# Minibinder variants against a bacterial nucleotide modification associated domain-containing protein

Target sequence: MRLFSYCLRYDDGAAPNPFWELCTLAICKPVIRRAANIGDWVVGLGSTQSPIGNITDCIVYGMQVTDKMTLQKYDEFCRVHSPHKIPKWNSEIFEYRIGDCIYDYSQGEQPVLRPSVHDISNQETDLGGINVLMSRHFYYFGDKAVHLPAWLTPLVHKNQGHKSTANQPYVIEFVTWIDNLGYTPNQVHGEPKLKKEFIFNPDISGFCAQHNLQNDDANKRSNC

Starting binder: GLTKEEQEDLFYALQQFYFENQQKMSKEEKRALIKILKDFRKKYPDFMKQDVLDLIKMIEKSLQ

Modelled complex:
Amino acid sequence: MRLFSYCLRYDDGAAPNPFWELCTLAICKPVIRRAANIGDWVVGLGSTQSPIGNITDCIVYGMQVTDKMTLQKYDEFCRVHSPHKIPKWNSEIFEYRIGDCIYDYSQGEQPVLRPSVHDISNQETDLGGINVLMSRHFYYFGDKAVHLPAWLTPLVHKNQGHKSTANQPYVIEFVTWIDNLGYTPNQVHGEPKLKKEFIFNPDISGFCAQHNLQNDDANKRSNC
Amino acid sequence: GLTKEEQEDLFYALQQFYFENQQKMSKEEKRALIKILKDFRKKYPDFMKQDVLDLIKMIEKSLQ
């Protein structure tokens, strides 16, 4: 049982996608998606400049991997068992728009990108992860991120990438702590609205964000 | 040489192997793994430097 911790710089409900009692990581974080196995934990920490302030010592979510499959198998799984994970990009319902099953394998091993939170510039990173990590034992806090106790602050990772080896002495204590916090697992306790850089610099070159007044869509994001 | 992706996959395979087998590994096997990791680090010095170093130190500590 390992624990991968990273700074979740942008949280708009796509990566992780915590809806319908199944938390998934299907896009972004290609190294974690290749490396993590069933039983491992993935923990997203807040950023220095989040919309709610400096939350680097706070967890946005934590999930224990309970299933792992390729992106192709995930597309097949979603079409049969979890169709709301397939994005309906023009839906007025946010949870249907932000689905993370964005690569369509119905025509073979070369997927076609669906209208979604990502575009072709993200595809190499997304496909490079090979797998989707899935959890039916997760805690999702979103914009109500929970402060780590002092003895678990060694799990904090502020830079790009992630931490893994150095977390190993703290993994059991983290699991004990989060399972006993009093939050019901597999529920959305806060909203996925942590995308300060998107809001902060909508017109700057290199930020291809477009804010839609009817929904809180992220256009192209660099959170991968 | 290995691609960046192959380096990542190799490192995490070695890491997981150690965490799953550390209680069953002999001192000789642990020293062999340290050598593999040190040789890997020499060949790819910029690859996840801290993670590789942390694993080496953890295995070395278990030999004391």
């Amino acid at each position: 049982m390992r624990l991968f911790s990273y700074c979740l710089r942008y949280d708009d409900g796509a990566a992780p996608n915590p809806f319908w009692e199944l938390c998934t990581l299907a896009i972004c974080k290609p190294v974690i998606r290749r490396a993590a196995n069933i039983g491992d934990w993935v923990v997203g920490l807040g950023s220095t400049q989040s919309p709610i302030g400096n939350i680097t010592d706070c967890i946005v979510y934590g999930m224990q991997v309970t299933d792992k499959m390729t992106l192709q198998k995930y597309d097949e799984f979603c079409r049969v068992h979890s169709p709301h994970k397939i994005p309906k990009w023009n839906s007025e319902i946010f949870e249907y728009r932000i689905g993370d099953c964005i690569y369509d394998y119905s025509q073979g091993e070369q997927p076609v990108l669906r209208p979604s939170v990502h575009d072709i510039s993200n595809q190499e990173t997304d496909l490079g992860g090979i797998n989707v990590l899935m959890s039916r034992h997760f805690y999702y806090f979103g914009d109500k991120a929970v402060h780590l106790p002092a003895w678990l602050t060694p799990l904090v990772h502020k830079n790009q990438g992630h931490k893994s080896t150095a977390n190993q002495p703290y993994v059991i204590e983290f699991v004990t702590w989060i399972d006993n916090l009093g939050y019901t697992p597999n529920q959305v306790h806060g909203e996925p609205k942590l995308k300060k850089e998107f809001i902060f610099n909508p017109d700057i070159s290199g930020f291809c964000a477009q804010h839609n007044l009817q929904n809180d869509d992220a256009n192209k994001r660099s959170n991968c | 040489g290995l691609t960046k992706e192959e380096q990542e996959d190799l490192f995490y395979a070695l890491q997981q192997f150690y965490f799953e087998n550390q209680q069953k590994m002999s001192k000789e096997e642990k020293r062999a793994l340290i050598k593999i990791l040190k040789d890997f680090r020499k060949k790819y010095p910029d690859f996840m430097k801290q993670d590789v170093l942390d694993l080496i130190k953890m295995i070395e500590k278990s030999l004391q």

The structures and binding effects described here, however plausible, are computed predictions rather than measurements.

## Tyrosine 12 to proline

The binder is modified by changing tyrosine 12 to proline, and its predicted affinity falls sharply. In binder helix 1, Tyr12 rests against target Phe4 and Ala35 and hydrogen-bonds to His162 and Ser164. The proline candidate cannot be placed reliably. Proline removes the ring and hydroxyl and, lacking a backbone NH, probably disrupts the helix too.

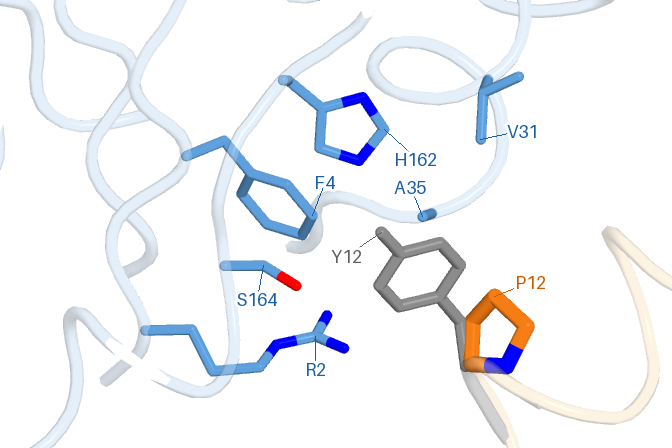
Tyrosine 12 (gray) to proline (orange), overlaid on the earlier pose, with target residues including Phe4, Ala35 and His162 in blue. Only one of the repeated predictions is pictured each time, with dashes for its possible hydrogen bonds; the description keeps to bonds found in a majority of the models.

## Glutamine 15 to histidine

When you change glutamine 15 to histidine, predicted affinity drops steeply. From helix 1, the binder's Gln15 hydrogen-bonds to target Arg2, Ser164 and Thr165. Histidine yields no dependable complex, perhaps because its ring cannot match the amide's arrangement of donor and acceptor.

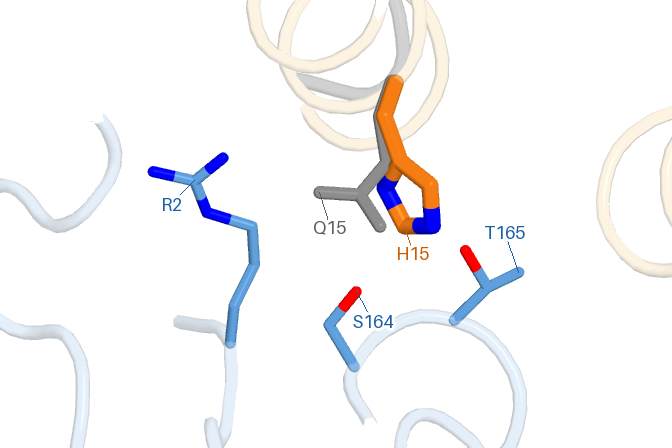
Glutamine 15 to histidine, overlaid on the earlier pose beside target Arg2, Ser164 and Thr165.

## Aspartate 51 to leucine

The candidate with aspartate 51 to leucine is predicted to greatly underperform the best design so far. Asp51, in binder helix 3, hydrogen-bonds to target Ser164 and Thr165, including the latter's backbone. Leucine's hydrocarbon side chain cannot form such bonds, which may explain why no convincing pose emerges.

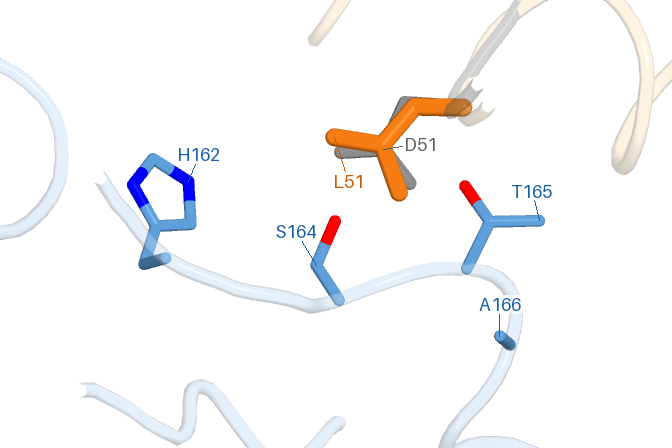
Aspartate 51 to leucine, overlaid on the earlier pose near target Ser164 and Thr165.

## Aspartate 51 to glutamine

As far as predicted binding goes, aspartate 51 to glutamine is highly detrimental. The binder's placement becomes uncertain. Glutamine can hydrogen-bond but is longer and uncharged, so polarity alone seems insufficient beside target Ser164 and Thr165.

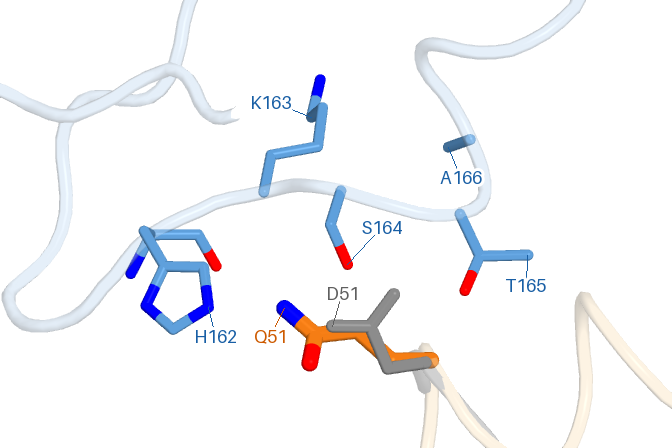
Aspartate 51 to glutamine, overlaid on the earlier pose near target Lys163, Ser164 and Thr165.

## Leucine 55 to proline

The mutation here is leucine 55 to proline, and computed affinity falls a long way. The binder's Leu55 lies against target Thr165, whereas the candidate docks differently, with proline just grazing target Arg34. Lost packing and a distorted helix 3 could both contribute.

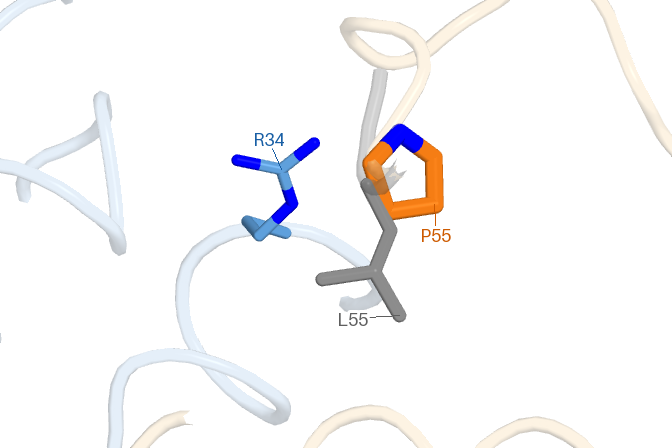
Leucine 55 to proline near target Arg34, with the old binder overlaid on the new pose.

## Aspartate 51 to asparagine

When you mutate aspartate 51 to asparagine, expected affinity is much lower. Asparagine nearly matches aspartate in shape, yet gives no trustworthy pose. This suggests that the negative charge matters for the hydrogen bonds to target Ser164 and Thr165.

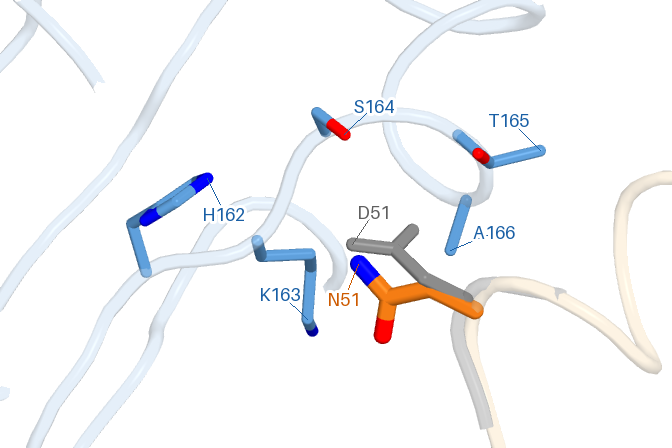
Aspartate 51 to asparagine, overlaid on the earlier pose near target Ser164 and Thr165.

## Aspartate 54 to proline

With aspartate 54 to proline, predicted binding lags far behind the best design so far. The binder's Asp54 sits against target Thr165, while the candidate has no well-defined placement. Proline may destabilize helix 3, though losing aspartate could itself be costly.

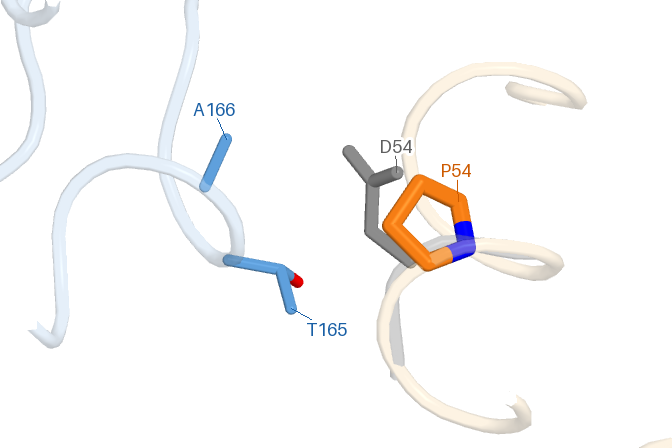
Aspartate 54 to proline, overlaid on the earlier pose beside target Thr165 and Ala166.

## Glutamine 15 to serine

For modelled binding, glutamine 15 to serine is very harmful. No reliable complex results. Serine is polar, but probably too short to bridge target Arg2, Ser164 and Thr165 as glutamine does.

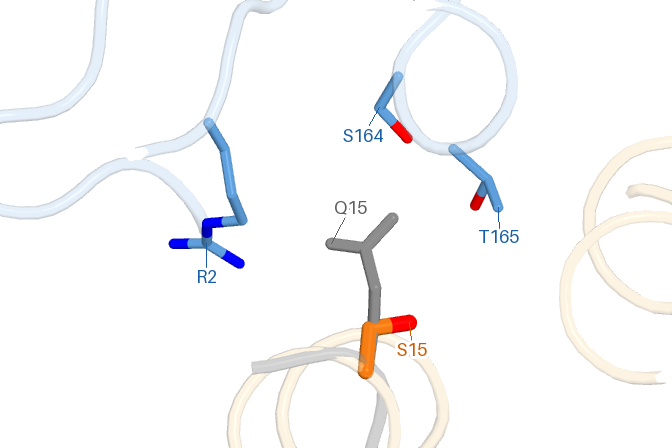
Glutamine 15 to serine, overlaid on the earlier pose beside target Arg2, Ser164 and Thr165.

## Glutamine 15 to phenylalanine

This candidate changes glutamine 15 to phenylalanine, and its predicted affinity plunges. Its pose is uncertain. The bulky ring cannot replace glutamine's hydrogen bonds, so it likely suits this polar patch of the target poorly.

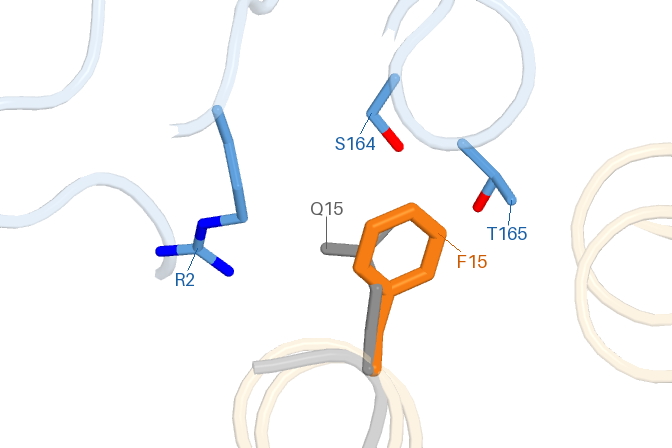
Glutamine 15 to phenylalanine, overlaid on the earlier pose beside target Arg2, Ser164 and Thr165.

## Leucine 55 to histidine

When you switch leucine 55 to histidine, computed affinity declines severely. The binder adopts another pose, trading leucine's contact with target Thr165 for a faint touch on Arg34. A flat, polar ring may substitute badly for an aliphatic side chain that can nestle against threonine's methyl group.

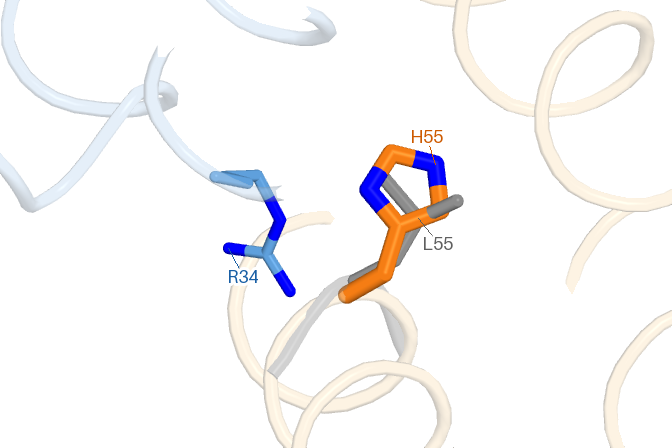
Leucine 55 to histidine near target Arg34, with the old binder overlaid on the new pose.

## Leucine 55 to glutamine

The candidate carrying leucine 55 to glutamine is predicted to underperform the best design so far. Again the pose changes, and the side chain leaves target Thr165 to brush Arg34. The penalty is smaller than with proline or histidine, perhaps because glutamine is flexible and comfortable in helices.

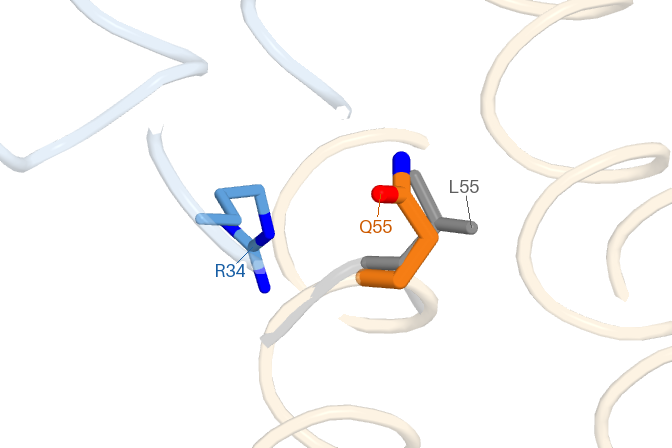
Leucine 55 to glutamine near target Arg34, with the old binder overlaid on the new pose.

## Aspartate 51 to glutamate

In terms of predicted binding, aspartate 51 to glutamate is beneficial, and it is carried forward. The binder's Glu51 keeps hydrogen bonds to target Ser164 and the Thr165 backbone, reaches the Ser164 backbone as well, and lies against Lys163 and Ser164. The extra methylene plausibly adds packing and brings the same charge closer to backbone NH groups. The gain comes even though binder Glu5 and Asp9 lose their salt bridges to target Arg34.

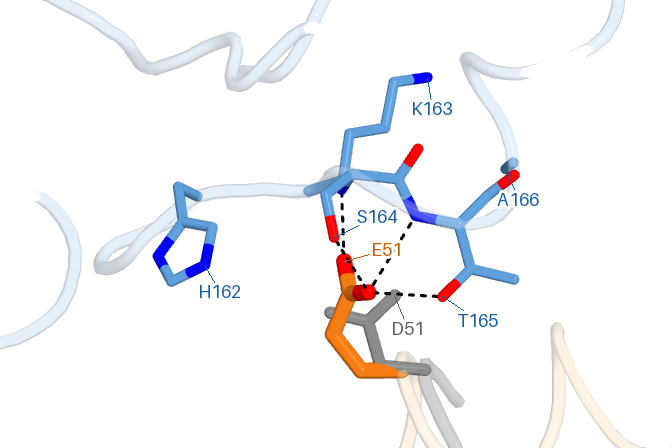
Aspartate 51 to glutamate beside target Lys163, Ser164 and Thr165.

## Phenylalanine 47 to threonine

The Glu51 binder is modified by changing phenylalanine 47 to threonine, and its expected affinity falls sharply. Phe47, in a binder loop, has no persistent target contact, yet the candidate cannot be docked with confidence. The contacts do not explain this; the ring might support the binder's own fold.

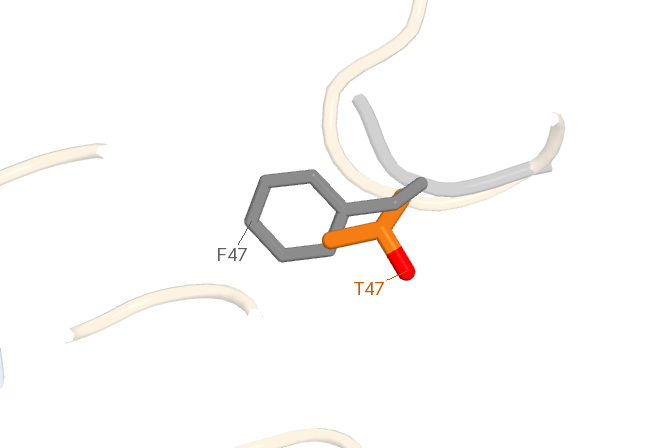
Phenylalanine 47 to threonine, overlaid on the earlier pose, with no target residue near enough to draw.

## Aspartate 54 to methionine

When you change aspartate 54 to methionine, predicted affinity drops heavily. Aspartate's contact with target Thr165 gives way to an uncertain pose. Methionine suits helices, so helix breaking cannot explain both mutations at this position. Aspartate's small size or charge may matter.

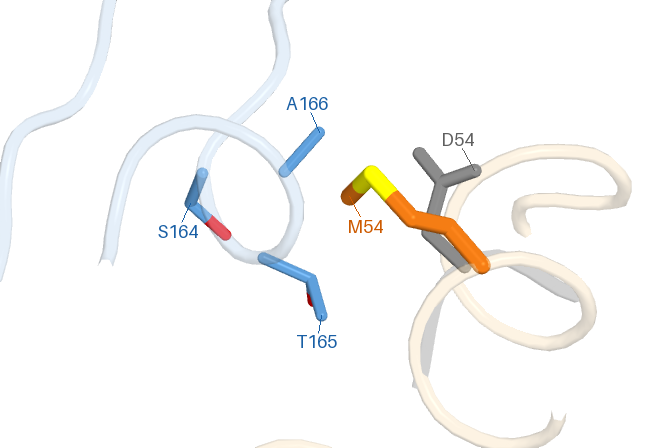
Aspartate 54 to methionine, overlaid on the earlier pose beside target Ser164, Thr165 and Ala166.

## Glutamate 5 to lysine

The candidate with glutamate 5 to lysine is predicted to outperform the best design so far, so Lys5 joins Glu51 in the binder. Both old and new side chains lean on target Arg34 from helix 1, leaving the gain unexplained by contacts. Glutamate's salt bridge is already absent in the Glu51 design, which may make the charge reversal easier to tolerate.

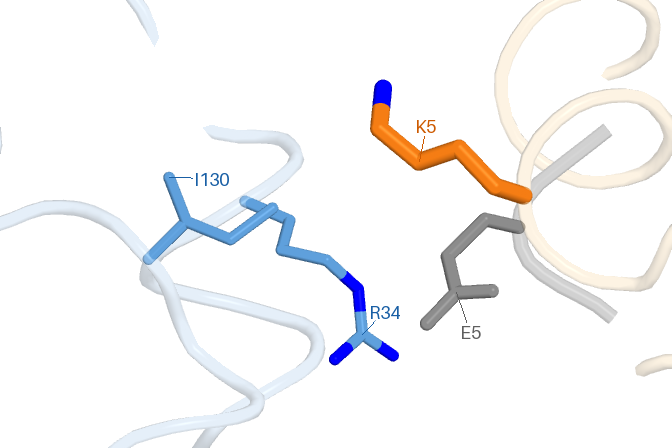
Glutamate 5 to lysine beside target Arg34 and Ile130.

## Glutamine 15 to threonine

As far as computed binding goes, glutamine 15 to threonine is strongly detrimental. Threonine retains the hydrogen bond to target Arg2 but loses those to Ser164 and Thr165, presumably for lack of reach. Binder Phe19, Glu51 and Met58 also lose packing against target Thr165, Ser164 and Pro169, respectively. A salt bridge from binder Asp9 to target Arg34, and new packing of binder Tyr12 against target Val31 and His162, do not compensate.

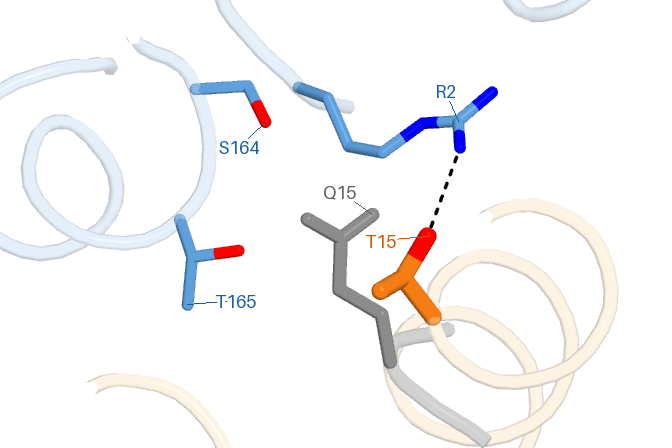
Glutamine 15 to threonine beside target Arg2, Ser164 and Thr165.

## Glutamate 51 to glutamine

The binder receives the mutation glutamate 51 to glutamine, and its predicted affinity falls steeply. In the best design so far, Glu51 hydrogen-bonds to the backbones and side chains of target Ser164 and Thr165. Glutamine offers the same reach but no credible pose, again pointing to the charge.

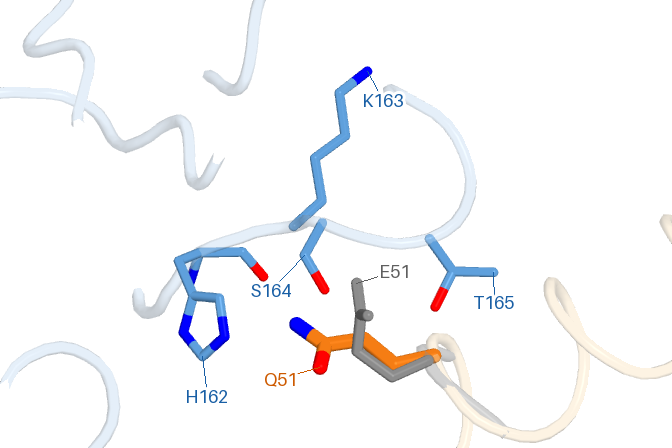
Glutamate 51 to glutamine, overlaid on the earlier pose near target Lys163, Ser164 and Thr165.

## Glutamate 51 to aspartate

When you return glutamate 51 to aspartate, modelled affinity falls. Aspartate keeps only hydrogen bonding to target Ser164, and binder Met58 loses contact with target Pro169. Binder Asp9 pairs with target Arg34, and binder Tyr12 gains packing against target Val31 and a hydrogen bond to Ser164, without making up the loss. With charge unchanged, length appears to be glutamate's advantage.

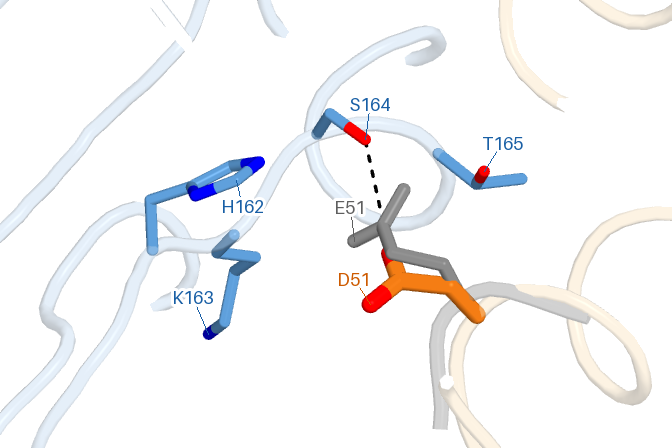
Glutamate 51 to aspartate beside target Lys163, Ser164 and Thr165.

## What this target wants from a binder

The best design overall combines aspartate 51 to glutamate with glutamate 5 to lysine. Its predicted binding is far better than the starting binder's, and its interface is modelled with confidence.

Final sequence: GLTKKEQEDLFYALQQFYFENQQKMSKEEKRALIKILKDFRKKYPDFMKQEVLDLIKMIEKSLQ

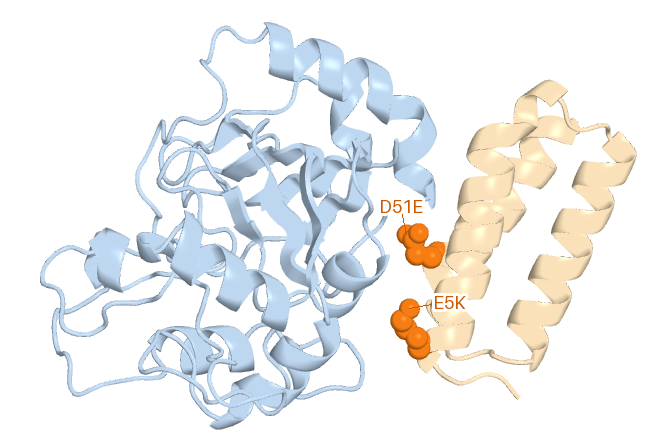
The final complex, with the target pale blue, the binder pale orange, and the binder's Lys5 and Glu51 side chains as orange spheres.

The predictions favor hydrogen bonding centered on target Ser164 and Thr165. Binder position 51 does best with a carboxylate, preferably the longer glutamate, and position 15 with glutamine, whose amide also reaches target Arg2.

Packing surrounds this polar center. The predictions favor keeping binder Tyr12 against target Phe4, Ala35 and His162, and the binder's small, acidic Asp54 and aliphatic Leu55 against target Thr165. Beside target Arg34, lysine is preferred to glutamate at binder position 5, while binder Glu8 supplies a salt bridge. Binder Gln16, Phe19 and Met58 add packing, though they, like Glu8, are untested.

The predictions argue against proline in the contacting helices, neutral residues at binder position 51, short or ring-shaped side chains at 15, and polar ones at 55. They also favor retaining binder Phe47, although it makes no lasting contact with the target.